Side-chain swaps in a nanobody against holo-[acyl-carrier-protein] synthase

The target, holo-[acyl-carrier-protein] synthase, has the sequence MLSTGIDIIEIERIKKTINRYGNKFLNRIYSEKEIDYCHSKSNPYPSYAVRFAAKEAYIKYNEGLNGLNFKDIEIRNNQNGKPLLYIKGKKKKCSISLSHSRKNAVAVVIGGKN

The starting nanobody has the sequence QVQLQESGGGLVQAGGSLRLSCAVSGSDFSILMMGWYRQAPGKQREFVASITPGGNTLYRDSVKGRFTISRDNAKNTVYLQMNSLKPEDTAVYYCNAVDNSGPVYSPDDDYWGQGTQVTVSS

Computed backbone of the complex, before any changes:
């Protein structure tokens, strides 16, 4: 049986939140590794936005937070650049895909429930 | 206990420059995510710039290209170089430190200085 979660978000919404709250928002939502990755980009906002969408997509896939914090839901990239999902540091078998345009970021999570 | 002390504020004419410093004590500075915020009278505090432990930076749009955040781990100090200052940059500037390795909801993750006044005259 497959379960799915999808989310879309305006990049400008994430940008405005970061411009107002800065490190407080970042620390609440993203892991240290995610922040370092996104900050390294010449334009960090799409990378932040798509990771926010990925966390929302996982919450929908998982039918809620179930005791997790947003930063517990971590997107890491393998050596080929493929995004992988980690929960509290443990790699999950579900698949994730990320994409963005100039204005919007979208993420999907797909996997089975054992 | 982590303590932050800002310095370098003052009065400057539009177009001028200032360099803010924030000395950090009571923690391993090298693992802290550092930032600068500002608050003008009657306005909400807003983000200005951040720098990760690894030195990667992010700026609010209105200061990008004019302000530079940097850190010196040997001196446990973060800096904000402010160039091409405008009257709208007038505010109290606050240094902030976050330990992003700890629990998300710990009140000890987020530390603030007392602030330093920057006034830009036209």
């Amino acid at each position: 049986m497959l379960s799915t979660g999808i989310d879309i978000i305006e990049i400008e919404r994430i940008k405005k939140t970061i411009n107002r709250y800065g490190n407080k928002f970042l620390n609440r939502i993203y892991s240290e590794k995610e922040i370092d990755y996104c900050h390294s980009k010449s334009n960090p906002y799409p990378s932040y936005a798509v990771r926010f969408a990925a966390k929302e997509a996982y919450i929908k896939y998982n039918e809620g937070l179930n005791g997790l914090n947003f930063k517990d839901i971590e997107i890491r990239n393998n050596q080929n650049g493929k995004p992988l999902l980690y929960i509290k540091g443990k790699k999950k078998k579900c698949s994730i895909s990320l994409s963005h345009s100039r204005k919007n970021a979208v993420a999907v999570v797909i996997g089975g429930k054992n | 206990q982590v303590q932050l002390q800002e310095s370098g504020g003052g009065l400057v004419q539009a177009g001028g420059s200032l360099r803010l410093s924030c000395a950090v004590s009571g923690s391993d500075f090298s693992i802290l995510m550092m930032g600068w915020y500002r608050q003008a009278p009657g306005k909400q505090r807003e983000f200005v710039a951040s720098i990760t432990p690894g030195g990667n930076t992010l700026y609010r749009d209105s200061v990008k290209g004019r302000f530079t955040i940097s850190r010196d781990n040997a001196k446990n100090t973060v800096y904000l170089q402010m160039n091409s200052l405008k009257p709208e940059d007038t505010a109290v500037y606050y240094c902030n430190a976050v330990d992003n390795s700890g629990p998300v909801y710990s009140p000890d993750d987020d530390y603030w200085g007392q602030g330093t006044q920057v006034t830009v005259s036209s």

The site is mostly helical. One stretch of the target, K15 to R28, is rich in basic and amide side chains and meets the nanobody's framework, CDR1 and CDR3. Another, E32 to Y48, offers acidic groups and rings, mainly to CDR2. Both chains are numbered sequentially, without an antibody numbering scheme. All structures and binding effects here are computed, and none is measured. Each round alters the current lead, initially the starting nanobody, and is judged against it.

Round 1 makes the swap L58→E in CDR2, where leucine rests against target I18, H39, P44 and Y48. This is predicted to impair binding severely, and no reliable bound arrangement emerges. The likely cause is that a charged carboxylate loses its water in a largely nonpolar pocket. L58 stays.

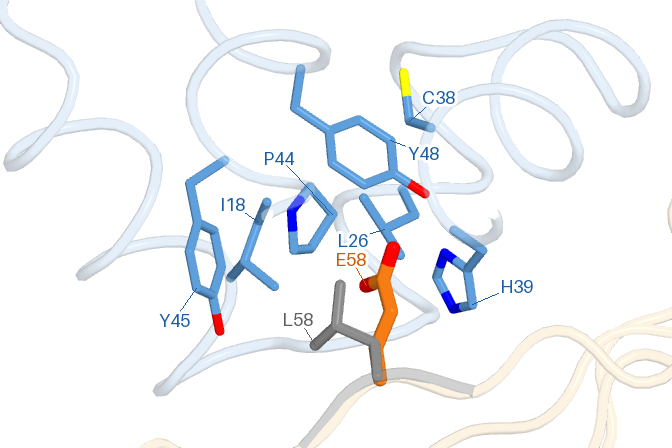
L58→E laid onto the earlier pose near target I18, H39, P44 and Y48, with the old side chain gray, the new one orange and target residues blue. Throughout, dashed lines are the polar contacts of just the one model drawn; some don't hold up in repeat predictions, and the text doesn't count them.

Round 2 pairs S50→D in CDR2 with D110→V in CDR3. The serine hydrogen-bonds to target N23 and H39, and the aspartate forms a salt bridge with target K24. The modelled interface deteriorates, and the pair is dropped. D50 keeps only the H39 bond, V110 merely grazes target N27, and binder L58 loses some packing. New contacts from binder N96 and Y105 apparently do not compensate. Either lost polar link could be responsible.

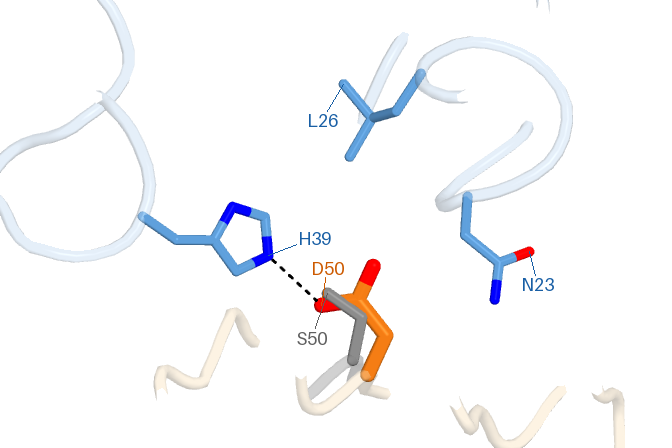
S50→D beside target N23, L26 and H39.

Round 3 combines T52→S in CDR2 with V104→I in CDR3. T52 hydrogen-bonds to target D36 and leans on H39, while V104 touches target R28, N69 and K71. The pair is computed to be unfavorable and is discarded. S52 retains the hydrogen bond but loses H39, plausibly for want of threonine's methyl group, and I104 touches only K71. Binder F47 and L58 also lose contacts, so the cost cannot be assigned to one position.

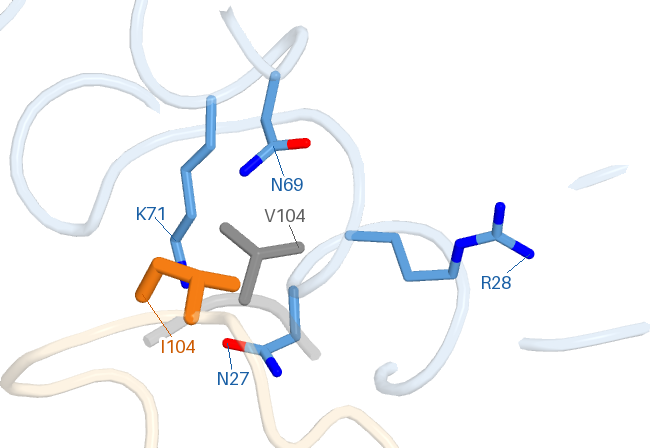
V104→I with target N27, R28, N69 and K71.

Round 4 introduces N100→K and D109→L, both in CDR3. N100 lies against target N27 and E32 and hydrogen-bonds to K71, whereas D109 has no lasting contact. The modelled interface deteriorates sharply, leaving no dependable pose, and neither swap is kept. A lysine might be repelled by target K71, though losing D109 could also disturb the loop.

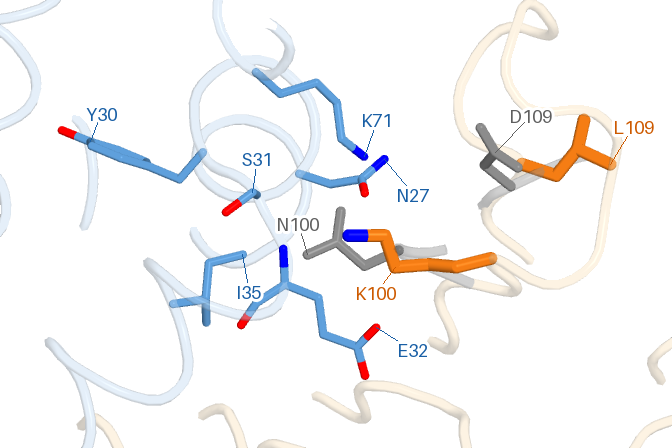
N100→K and D109→L laid onto the earlier pose near target N27, E32 and K71.

In round 5, G35→R in CDR1 accompanies N96→Y at the base of CDR3. Both original residues only brush target N23. The swaps are computed to be strongly unfavorable, with no trustworthy pose, and are set aside. Probably there is too little room around N23 for one or both large side chains. Light contact need not mean free space.

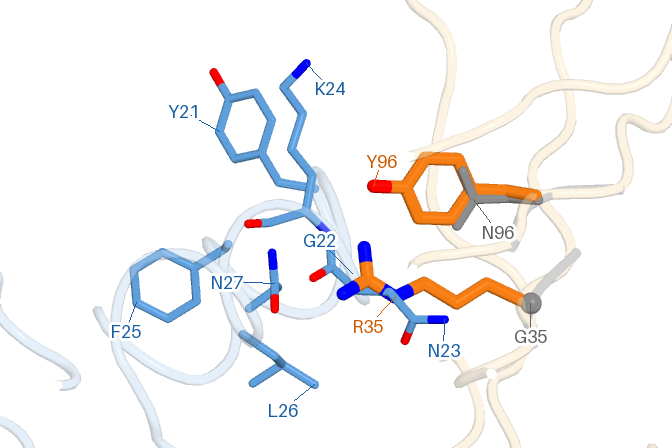
G35→R and N96→Y laid onto the earlier pose near target Y21 through N27.

Round 6 tests S50→P alone, at the serine that links target N23 and H39. It is predicted to impair binding greatly, and no convincing complex forms in the model. Proline has no hydroxyl for either hydrogen bond, and its ring may distort the strand. The serine remains.

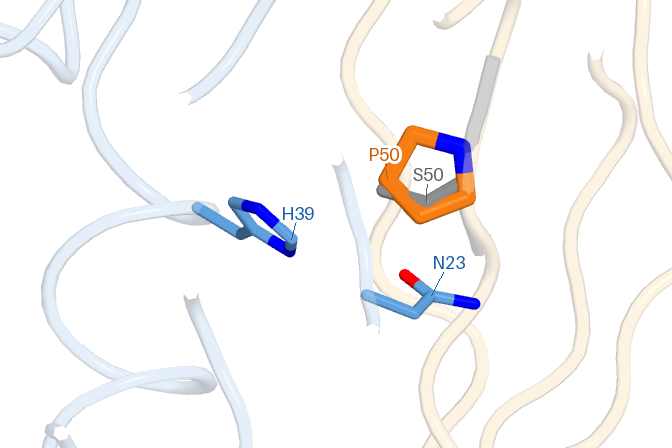
S50→P beside target N23 and H39.

Round 7 makes V98→I in CDR3, where valine sits against target N27. The modelled interface improves, and this becomes the current lead. Isoleucine keeps N27 and also reaches target N23, although binder V104 loses touch with target N69. One extra carbon seems to fill a small gap: even polar residues offer surface to pack against.

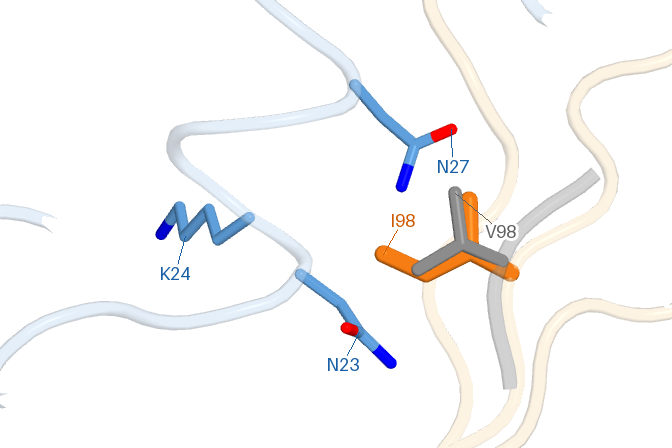
V98→I with target N23, K24 and N27.

Round 8 tries D108→A at a CDR3 position with no persistent target contact. Predicted binding is essentially unchanged, so the current lead stands. Alanine makes no contact either, which probably explains the indifference. Elsewhere, binder Y105 meets target K71, and binder T52 loses its bond to target D36.

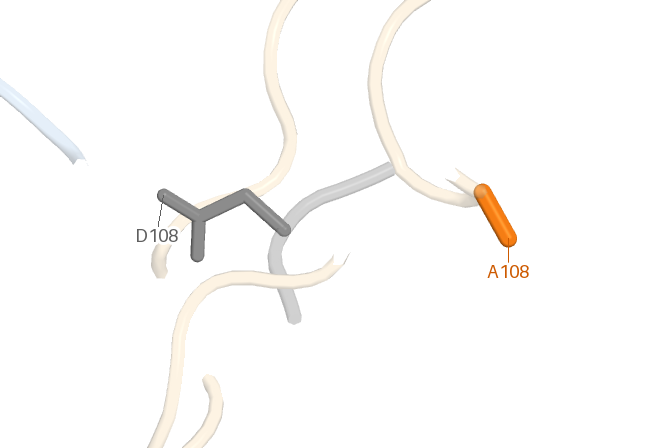
D108→A with the old binder laid onto the new pose and no target residue close enough to draw.

Round 9 brings M33→L in CDR1, where methionine packs against target N23 and I35. The swap is predicted to improve binding and joins the current lead. Leucine touches the same two residues, while binder S50 adds packing against target H39 and binder N56 recovers a hydrogen bond to target D36. The shorter, less flexible side chain may let CDR2 settle more closely.

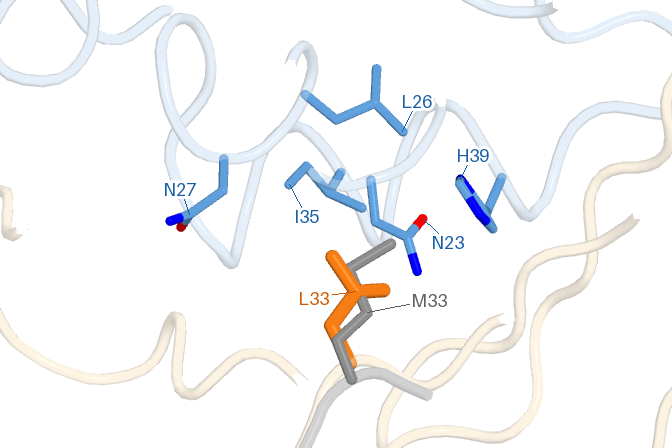
M33→L among target N23, L26, N27, I35 and H39.

Round 10 changes CDR2 with G54→D and L58→I. The glycine grazes target D36, and the leucine now contacts target I18, H39, P44, Y45 and Y48. The modelled interface deteriorates substantially, and both swaps are abandoned. D54 puts a negative charge beside D36, while I58 retains only H39 and P44. Repulsion and the poorer reach of a side chain branched near the backbone are both plausible causes.

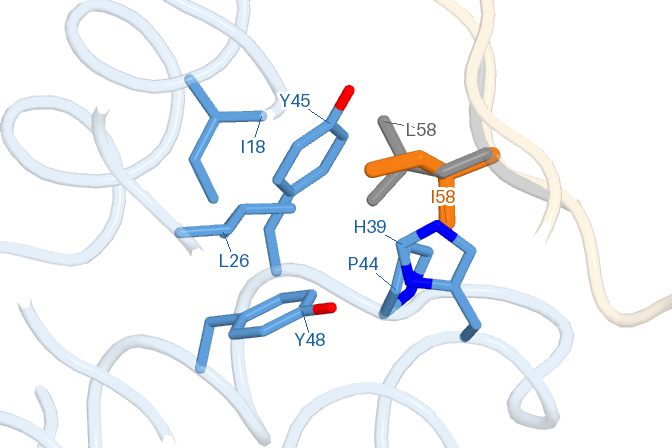
L58→I with target I18, H39, P44, Y45 and Y48.

Round 11 tests S101→Y in CDR3, where serine makes glancing contact with target E32. The swap is computed to be neutral and is not adopted. The tyrosine finds no stable partner, so its bulk presumably stays outside the interface.

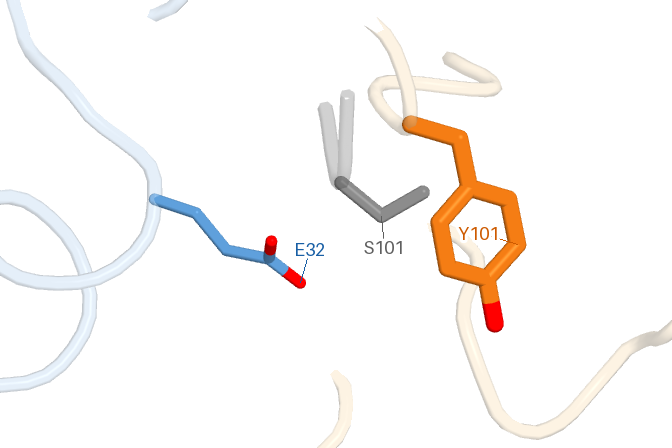
S101→Y near target E32.

Round 12 makes T52→H, replacing the threonine that bonds to target D36 and rests on H39. This is predicted to impair binding, so threonine is retained. Histidine hydrogen-bonds to the side chain and backbone of target E32 and packs against E32, I35 and D36. However, the D36 bond and H39 contact disappear, as does the packing of binder S50 on target H39 and binder L58 on target Y45. The new contacts seem a poor trade for the snug original fit.

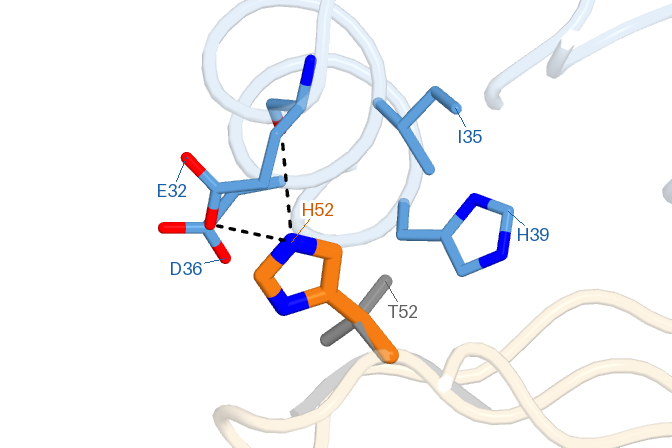
T52→H with target E32, I35, D36 and H39.

Round 13 joins S101→N and Y105→F in CDR3. S101 skims target E32, and Y105 lies against target N69. The modelled interface holds about level, and the current lead is kept. N101 gains a hydrogen bond to E32, while F105 has no regular contact. These effects may cancel, or both may be minor at this edge of the site.

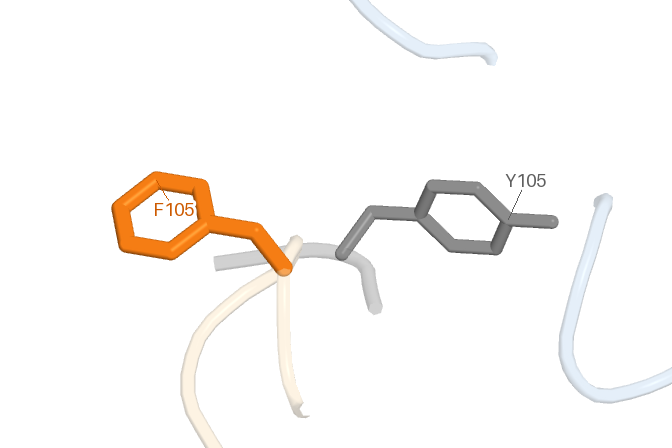
Y105→F with the old binder laid onto the new pose and no target residue close enough to draw.

Round 14 makes G54→R, at the glycine that just reaches target D36. The swap is computed to be favorable and enters the current lead. Arginine packs against D36 and forms a salt bridge with it. Charge complementarity is the likely reason, and it fits the poor showing of the pair containing D54 in round 10.

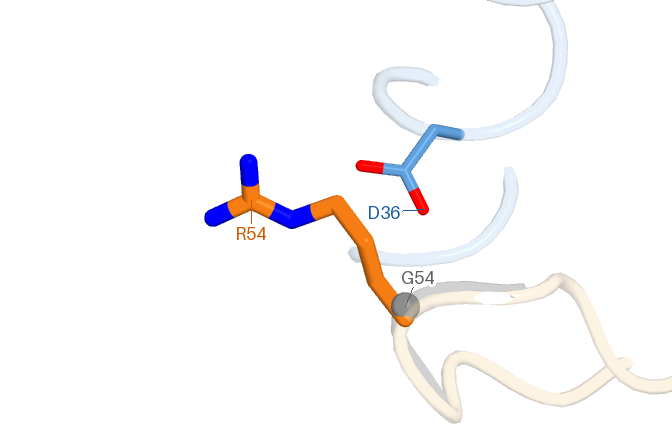
G54→R beside target D36.

Round 15 applies L33→M to the leucine resting on target N23 and I35. The modelled interface deteriorates, so L33 stays. Methionine has the same partners, and binder N100 exchanges a hydrogen bond to the backbone of target E32 for one to K71. The contacts explain little, but rounds 9 and 15 agree in favoring leucine.

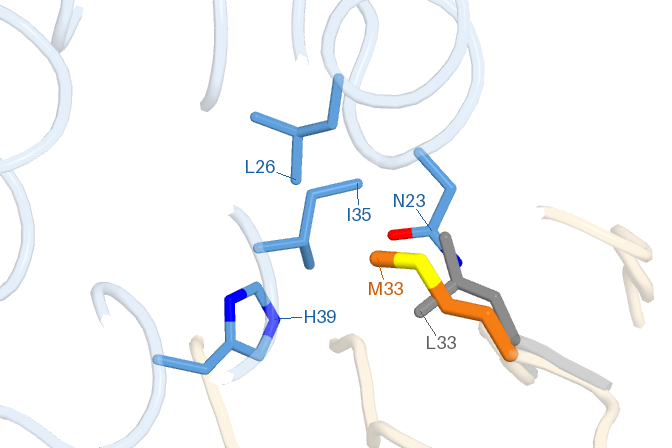
L33→M with target N23, L26, I35 and H39.

Round 16 combines S50→T and N56→D in CDR2. S50 bonds to target N23 and H39, while N56 bonds to target D36 and touches H39 and S40. Together they are predicted to impair binding heavily, no credible pose is found, and both are dropped. Aspartate would replace a hydrogen-bond donor with a like charge beside D36, and threonine's methyl may crowd position 50. Their shares cannot be separated.

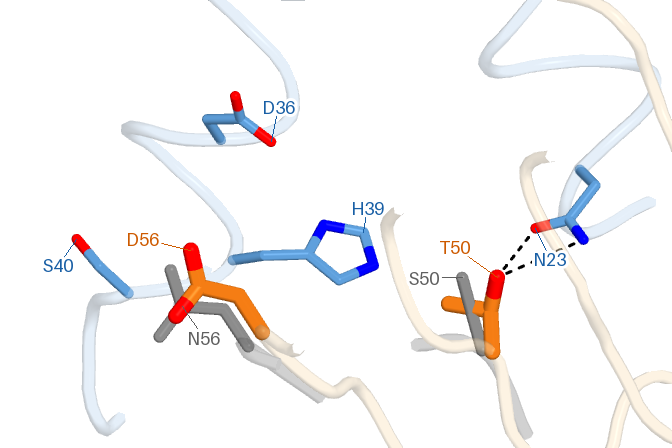
N56→D and S50→T with target N23, D36, H39 and S40.

Round 17 pairs Y59→E in CDR2 with V104→Q in CDR3. The backbone of Y59 hydrogen-bonds to target Y45, and V104 by now only brushes target N69 and K71. The pair is predicted to improve binding, and both pass into the current lead. E59 has only faint contact with Y45, as does Q104 with K71. Binder F47 gains packing on target Y21, but binder L58 loses target Y48 and binder K64 loses a bond to the backbone of target S42. These contacts do not clearly account for the gain.

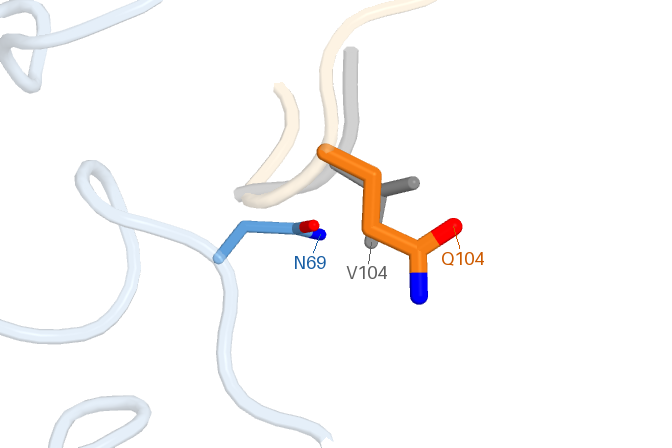
V104→Q near target N69.

Round 18 tries Q104→S, where glutamine scarcely meets target K71. The swap is computed to be about neutral, and Q104 stays. Serine lightly touches target N69, K71 and D72, suggesting that the long glutamine side chain contributes little specific contact.

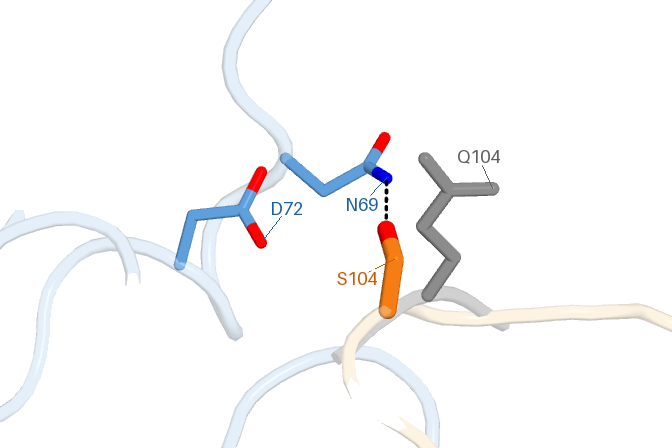
Q104→S near target N69 and D72.

The best design overall is the lead from round 17, carrying M33→L, G54→R, Y59→E, V98→I and V104→Q. Its modelled interface is confidently placed and greatly improved over the start. Its sequence is QVQLQESGGGLVQAGGSLRLSCAVSGSDFSILLMGWYRQAPGKQREFVASITPRGNTLERDSVKGRFTISRDNAKNTVYLQMNSLKPEDTAVYYCNAIDNSGPQYSPDDDYWGQGTQVTVSS

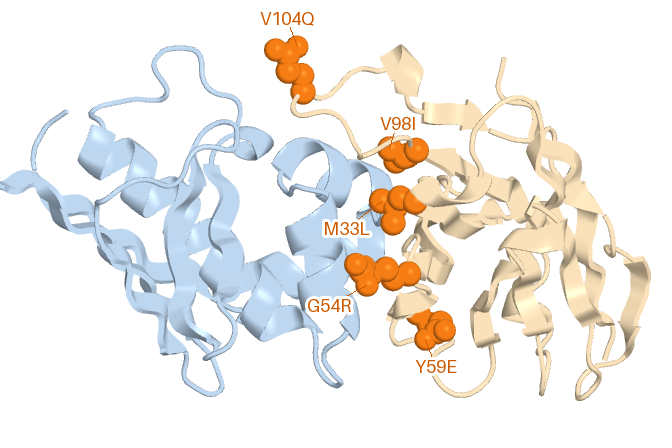
The final complex, with the target pale blue, the binder pale orange and side chains that differ from the start as orange spheres.

The predictions favor a binder that fits closely around target N23, D36 and H39. Near N23 they prefer compact nonpolar side chains, leucine at binder 33 and isoleucine at 98, with serine at 50 bridging N23 and H39. Target D36 is best met by hydrogen-bond donors and positive charge, supplied by binder T52, N56 and R54. The pocket formed by target I18, H39 and P44 suits leucine at 58.

Binder framework residues Y37, Q44, F47, R60 and D61 hold the target stretch from K15 to K24, though none was varied, and binder D110 pairs with target K24. Binder positions 101 and 108 appear tolerant, and 104 accepts either glutamine or serine.

The predictions argue against charge at binder 58, proline at 50 and histidine at 52. On the weaker evidence of paired swaps, they also discourage acidic side chains near target D36, other replacements for binder S50, lysine at 100, and bulk at 35 and 96.